# Minibinder variants against a DUF1499 domain-containing protein

The target is a DUF1499 domain-containing protein from Maricaulaceae, and the sequence used may be a single domain of it. Its site consists mostly of loops, with hydrophobic side chains beside a few polar and acidic ones. Every structure and binding effect described here is computed, and nothing has been measured.

Target: MADGEIFPIDFSALTPPRQPRWFLALPEGFESSATPHIRTASVPGEPADLLARFRAIALDAPRTRLRCEAGLQIELEQKSAVFGFTDRITVEAITVQPGHCALAVYSRALLGYYDFGVNRKRVTAWLDACQAAGSAK

Starting minibinder, 90 residues: MTLPELRYDYSQAATYIRLRRRRGLRVTARTDRAFRRASRAHGRLLRVAYGREPDPEREARRAREHLRAMVALRRALRVDEEVTAAEAAQ

In silico complex, binder last:
Amino acid sequence: MADGEIFPIDFSALTPPRQPRWFLALPEGFESSATPHIRTASVPGEPADLLARFRAIALDAPRTRLRCEAGLQIELEQKSAVFGFTDRITVEAITVQPGHCALAVYSRALLGYYDFGVNRKRVTAWLDACQAAGSAK
Amino acid sequence: MTLPELRYDYSQAATYIRLRRRRGLRVTARTDRAFRRASRAHGRLLRVAYGREPDPEREARRAREHLRAMVALRRALRVDEEVTAAEAAQ
């Protein structure tokens, strides 16, 4: 297991690093051992469709690839432009009530101490784009 | 690249080099010189970026200079990595 991380992760029992090099978004009302930085809104529709929309947006970003996939959870890696340092992004589409779903997103660096807000910017930009794409139709 | 991304990349590179030294892995004088040049370029970028008055043209110049220094550092370090890998294969 590279770097000791496990896939799929359990968003309800997540243990992020002590170092401030991660960002966590969880659905409204989703209970977890970790305190999320933001909450995601539920949207109507199937979780698989929501996940596919987010996946397409994320994979359009530079130096981003799909690493793993299982059910309604995927894991992506984005490499830095010069050194190729890896950030890892795990995403799950979760049914929050019948006919409604929301995303859980965990983005983090594998190396270093402070990410200068890079993980926050990535997650918020991808969630905003995903919301905009869903609203366009 | 944005300023946070440049700071992040530099910080991770510094951490990586420190870890290589701690583990006794190859870090040549060429890599050390390149790292010092990148560190100076980074310092110049931060002084402009967090200066009293905004100076977007100077900030962009310093960012390009820093990026070039980081590319040079990556090249020097890649040579060190390749030698380490070749030695391990013997």

One side of the target site runs from Ser80 through Ala81, Val82 and Phe83 to the strand residues Phe85 and Asp87. The other includes Ala109, the loop residues Leu111, Gly112, Asp115 and Phe116, and helical Val118. The binder's helix 1 spans both sides, while helix 3 meets Val82 and Phe83. Each variant is built on the current lead, initially the starting design, and compared with it.

## 1. R7Q

The predicted grip of the R7Q variant neither tightens nor loosens. In binder helix 1, glutamine rests against target Phe116 as arginine did, suggesting that this contact needs no positive charge. The starting design remains the lead.

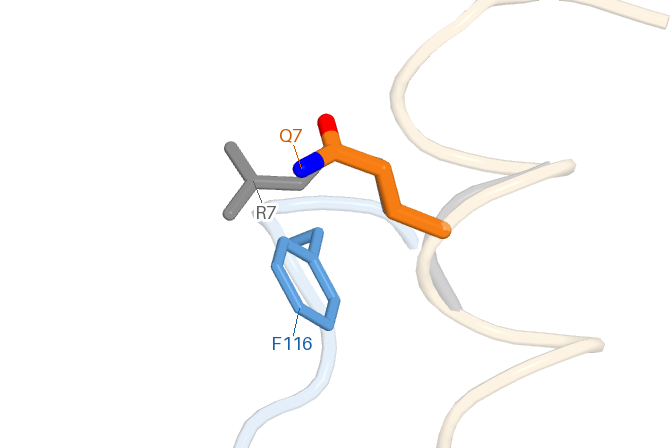
R7Q beside target Phe116, with the old side chain gray, the new one orange and target residues blue. Throughout, dashed lines are the polar contacts of just the one model drawn; some don't hold up in repeat predictions, and the text doesn't count them.

## 2. R7E, S11Y, Q12E

What is modeled here is R7E with S11Y and Q12E, and it appears to impair binding severely. Binder positions 7 and 11 still touch target Phe116. Glu12 keeps target Phe85 but loses Gln12's packing and backbone hydrogen bond with Leu111. Glutamate lacks the amide donor, a plausible cause, though the replacements are not separated. New contacts from binder Met1 to Ala81 and Met70 to Val82 do not compensate, and the set is dropped.

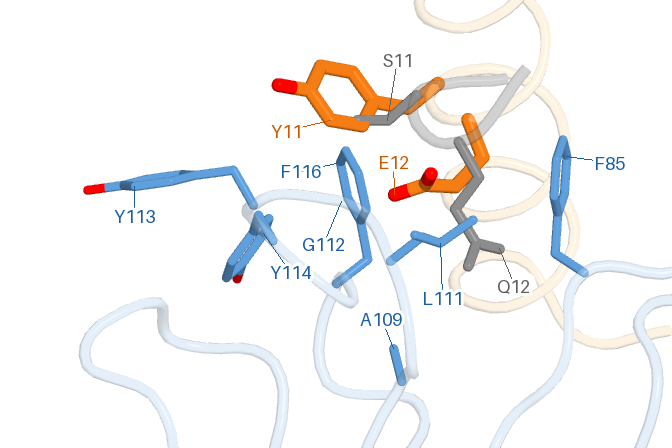
Q12E and S11Y with target residues including Phe85, Leu111 and Phe116.

## 3. A13I, V71L

A13I and V71L in the binder: likely a better binder than the current lead. Ile13 meets target Phe83 and Phe85 as alanine did, while Leu71 in helix 3 only grazes Val82, which valine lay against. Binder Asp9 gains packing with Val82 and hydrogen bonds to the Ala81 and Val82 backbone, which may explain the gain. Both replacements are carried forward.

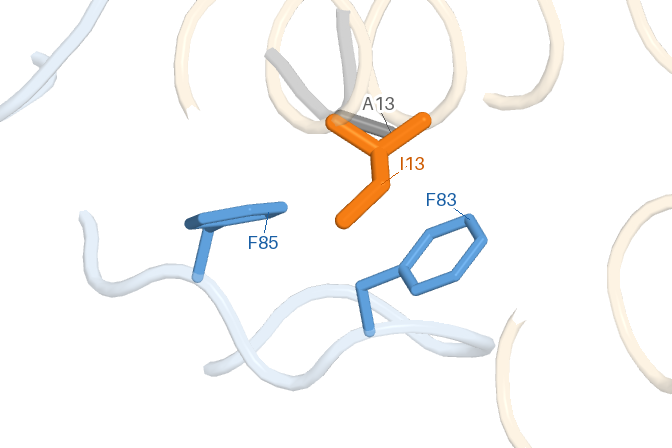
A13I beside target Phe83 and Phe85.

## 4. R7Q, V79P

Carrying R7Q and V79P, the modeled complex appears as stable as the current lead's. Gln7 retains target Phe116, and position 79 in helix 3 has no lasting target contact with either side chain. Binder Leu77 picks up target Phe83 and binder Val83 picks up target Phe85, without evident benefit. Neither replacement is kept.

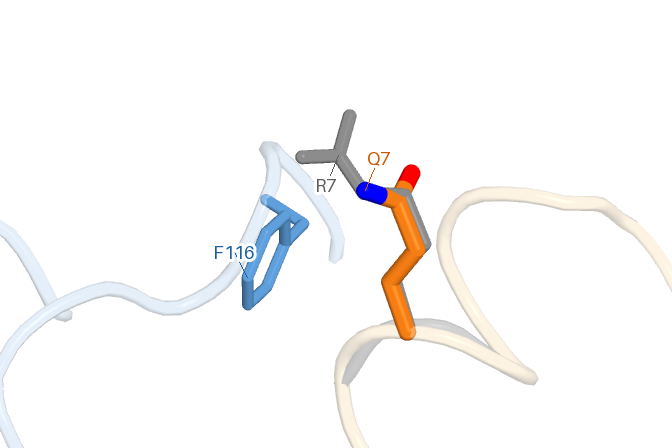
R7Q next to target Phe116.

## 5. R7Y, L19I, R74I

With R7Y, L19I and R74I, the predicted grip loosens sharply. The variant cannot be placed reliably on the target, so its contacts are unknown. In the lead, binder Arg7 touches Phe116, Leu19 skims Leu111, and Arg74 lies across Val82 and Phe83 while hydrogen bonding to the Val82 backbone. Branched isoleucines may suit these helical positions poorly, but no single cause can be assigned. The lead stands.

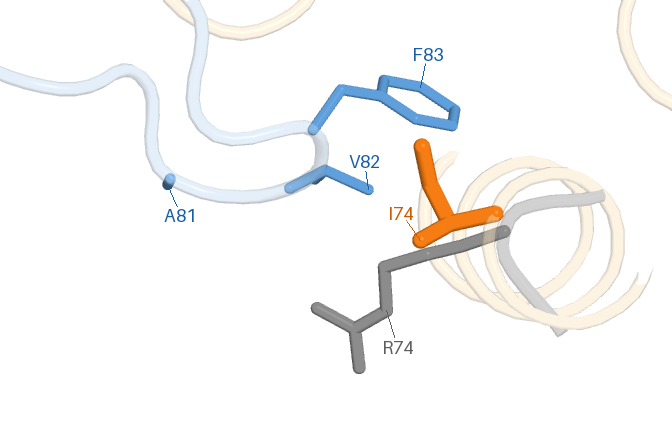
R74I, laid onto the earlier design's pose, with target Ala81, Val82 and Phe83.

## 6. R7F

Modeling R7F appears to leave binding unaffected. Binder Phe7 takes over arginine's contact with target Phe116, and pairing the rings brings no apparent advantage. Position 7 seems tolerant of very different side chains, and the lead keeps Arg7.

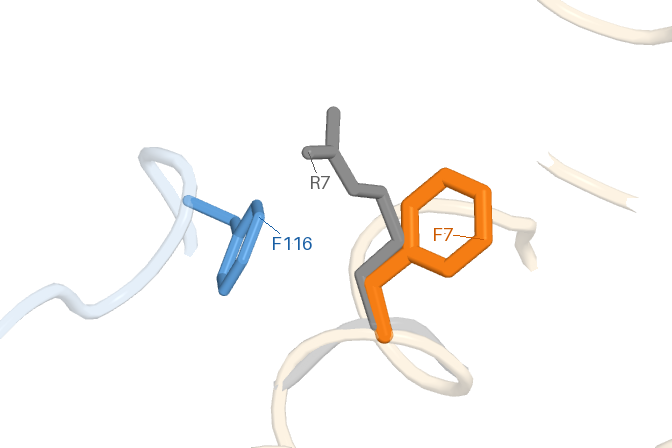
R7F beside target Phe116.

## 7. I13A

I13A in the binder: predicted to bind better than the current lead. Alanine still reaches target Phe83 and Phe85, and binder Asp9 adds packing against Ser80. A methyl group may fit beneath these rings more comfortably than isoleucine.

This variant becomes the lead. It differs from the start only by V71L, which isolates that replacement as favorable, although Leu71's faint target contact does not explain why.

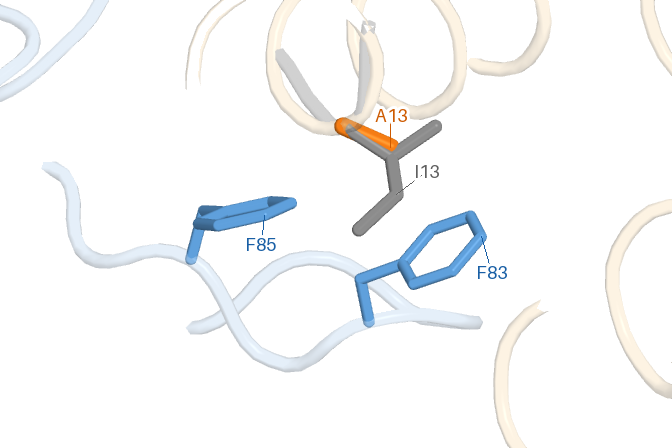
I13A with target Phe83 and Phe85.

## 8. Y8H, M70L, R74F

With Y8H, M70L and R74F, the computed complex looks about as stable as the lead's. Binder His8 preserves tyrosine's hydrogen bond to target Asp87 and its contacts with Asp115 and Val118, but gives up packing against Asp87, Ala109 and Phe116. Leu70 and Phe74 both cover Val82 and Phe83, though Arg74's bond to the Val82 backbone goes. Binder Pro4 gains Phe116 and Gln12 gains Leu111. Gains and losses may cancel, and the set is not adopted.

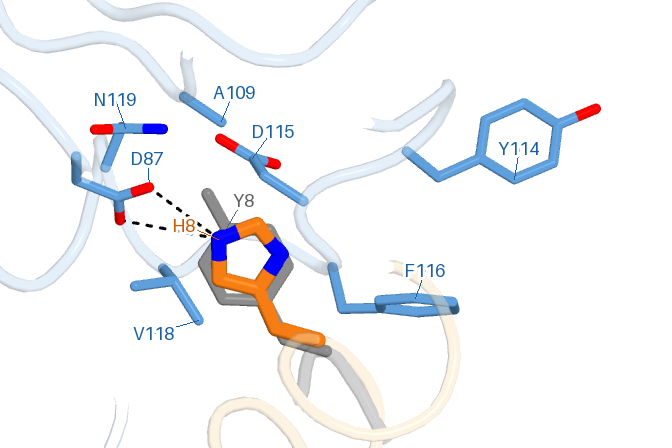
Y8H among target residues including Asp87, Ala109, Asp115, Phe116 and Val118.

## 9. P4I

The P4I variant is expected to hold the target neither more nor less tightly. Near the start of helix 1, isoleucine only brushes target Phe116 and Val118, like proline, so it probably buries little extra surface. Binder Met1 gains Val82, while Asp9 loses its packing with Ser80. Pro4 stays.

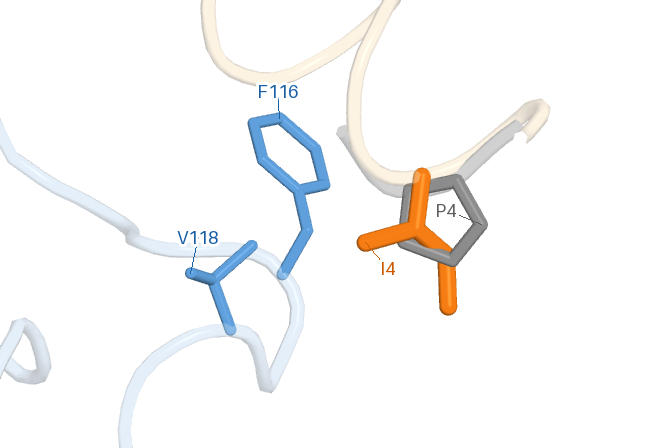
P4I near target Phe116 and Val118.

## 10. D9F

The replacement modeled next is D9F, and it appears to weaken binding greatly. Binder Asp9 hydrogen bonds to target Ser80 and the backbone of Ala81, Val82 and Phe83, an arrangement well suited to a carboxylate. Phenylalanine cannot make those bonds and merely leans on Ser80.

Binder Ser11, Ala13 and Met70 also lose Phe116, Phe85 and Val82 respectively, although Gln12 gains Leu111. Asp9 probably helps seat the whole interface, and it is retained.

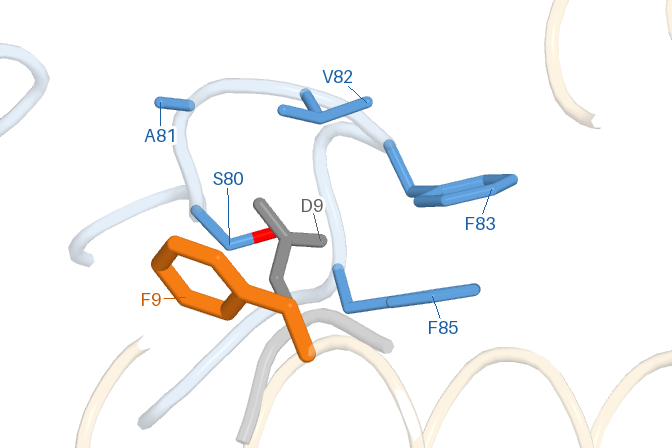
D9F at target Ser80, Ala81, Val82, Phe83 and Phe85.

## 11. L19T, R78F

L19T and R78F in the binder: likely a poorer binder than the current lead. Thr19 loses leucine's marginal contact with target Leu111. In helix 3, Phe78 loses arginine's hydrogen bond to the target Phe83 backbone and finds no stable partner. That bond seems the larger loss, though the replacements are tested only together. Both are discarded.

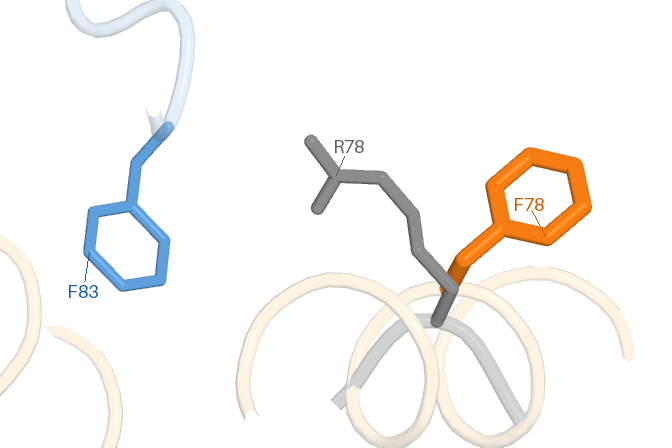
R78F near target Phe83.

## 12. E5R, Y8N, L67D

Carrying E5R, Y8N and L67D, the complex is predicted to be far less stable than the lead's. No dependable binding arrangement emerges. In the lead, binder Glu5 and Leu67 only skim target Val118 and Val82, while Tyr8 bonds to Asp87 and nestles among its neighbors. Asparagine may be too short for that role, and Asp67 may disturb helix 3, but neither idea is isolated. The lead is unchanged.

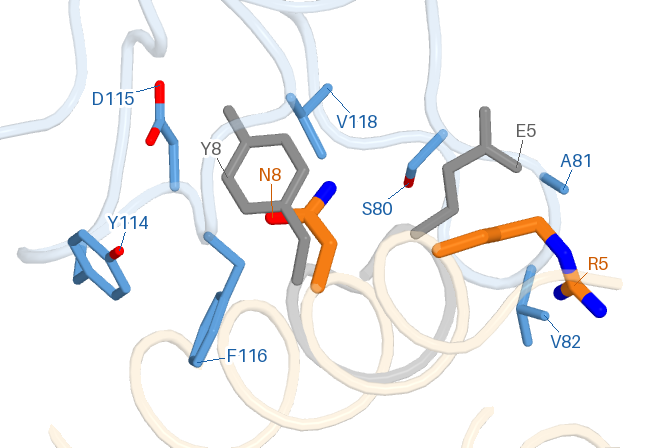
Y8N and E5R, laid onto the earlier design's pose, with target residues including Val82, Asp115, Phe116 and Val118.

## 13. M70W

The modeled grip of the M70W variant loosens considerably. Binder Trp70 touches target Val82 and Phe83 as methionine did. However, binder Asp9 loses its Ala81 backbone bond and trades Val82 packing for Phe83, and Tyr8 loses Phe116. Since leucine was tolerated in variant 8, the bulky indole probably shifts the target loop relative to helix 1. Met70 stays.

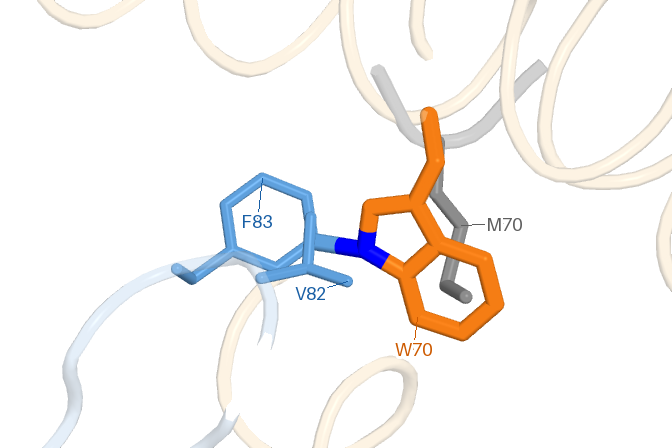
M70W against target Val82 and Phe83.

## 14. T15H, R78Y

Modeled together, T15H and R78Y appear to impair binding. Binder His15 keeps threonine's contacts with target Leu111 and Gly112 and extends to Tyr113. Tyr78 loses the Phe83 backbone bond and makes no consistent contact. This echoes variant 11 and suggests that arginine's reach and donor groups matter, although His15 could also contribute. Neither is kept.

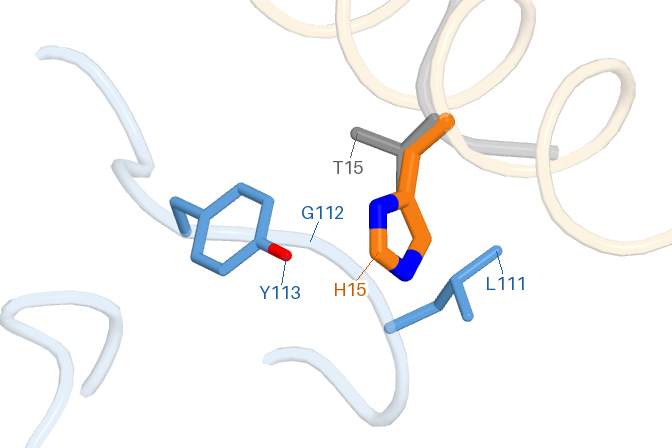
T15H beside target Leu111, Gly112 and Tyr113.

## 15. P4A, R7K, A13G

P4A, R7K and A13G in the binder: likely a much weaker binder than the current lead. Ala4 remains at the fringe of target Phe116 and Val118, and Lys7 keeps Phe116. Gly13 hardly reaches Phe83 and Phe85, and binder Asp9 loses its packing with Ser80. Glycine is the leading suspect, since it removes the methyl group and tends to destabilize helices, but it is not tested alone. The set is dropped.

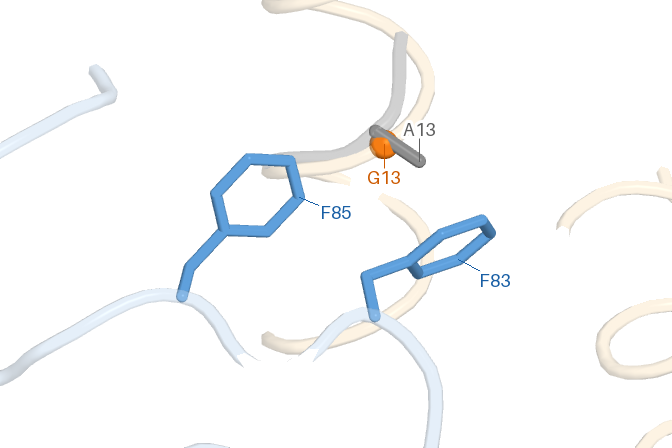
A13G beside target Phe83 and Phe85.

## 16. R7Q, Y8K, Y50F

Carrying R7Q, Y8K and Y50F, the predicted complex appears more stable than the lead's. Binder Lys8 replaces tyrosine's hydrogen bond to target Asp87 with a salt bridge, keeping Asp115 and Val118 while giving up the ring's other packing. Gln7 retains Phe116, Pro4 gains it, and Gln12 gains Leu111. Position 50 in helix 2 stays off the target.

Charge pairing is a plausible explanation, especially as R7Q alone was neutral earlier, but Y8K is not isolated. All three replacements enter the new lead.

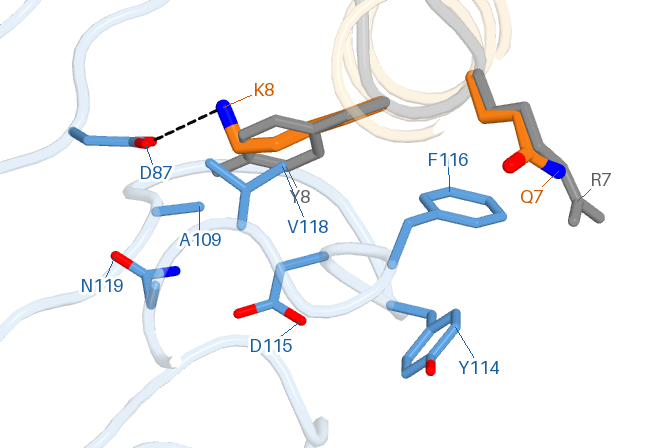
Y8K and R7Q with target residues including Asp87, Asp115, Phe116 and Val118.

## 17. D9S, S39F, G43Y

With D9S, S39F and G43Y, the computed grip loosens. Binder Ser9 loses aspartate's hydrogen bonds and only grazes target Val82, Phe83 and Phe85. Binder Met1 also loses Ala81, and Arg78 loses its Phe83 bond. Positions 39 and 43 in helix 2 have no persistent target contact before or after. Losing the carboxylate is the likeliest cause, consistent with D9F, though effects on the fold remain possible. The lead stands.

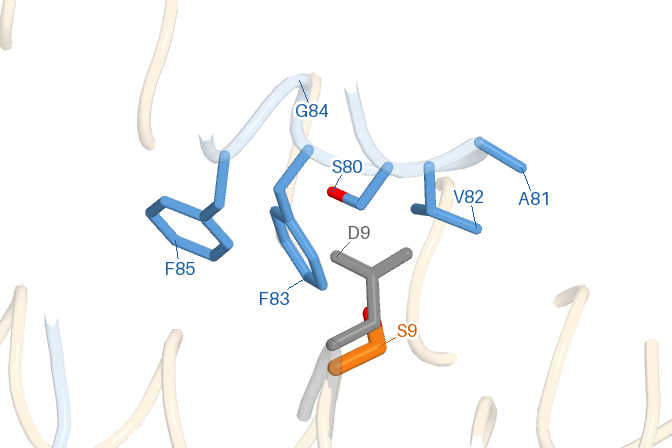
D9S with target Ser80 through Phe85.

## The resulting design

Variant 16 is the overall best, carrying R7Q, Y8K, Y50F and V71L. It is predicted to bind far better than the start, and its interface is modeled with confidence.

Final sequence: MTLPELQKDYSQAATYIRLRRRRGLRVTARTDRAFRRASRAHGRLLRVAFGREPDPEREARRAREHLRAMLALRRALRVDEEVTAAEAAQ

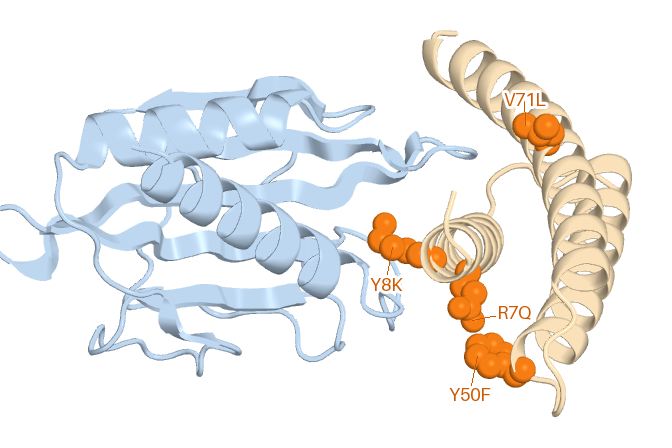
The whole final complex, with the target pale blue, the binder pale orange and side chains that differ from the start as orange spheres.

## What the predictions favor

The predictions favor precise polar contacts surrounded by modestly sized side chains. Binder Asp9 has the clearest support, with its carboxylate engaging the target from Ser80 to Phe83. Position 8 suits a donor that reaches target Asp87, with lysine in the best design. Gln12 and Arg78 supply backbone hydrogen bonds to target Leu111 and Phe83, though the evidence for both comes from combined replacements.

At the target's hydrophobic patch of Val82, Phe83 and Phe85, the models prefer alanine at binder position 13, methionine or possibly leucine at 70, and leucine at 71. Positions 4 and 7, near target Phe116, are more permissive.

The predictions argue against removing Asp9 or placing tryptophan at 70 and, less certainly, against glycine at 13, glutamate at 12 and aromatic rings at 78. Despite the site's aromatic character, no added ring at the interface brings a predicted gain.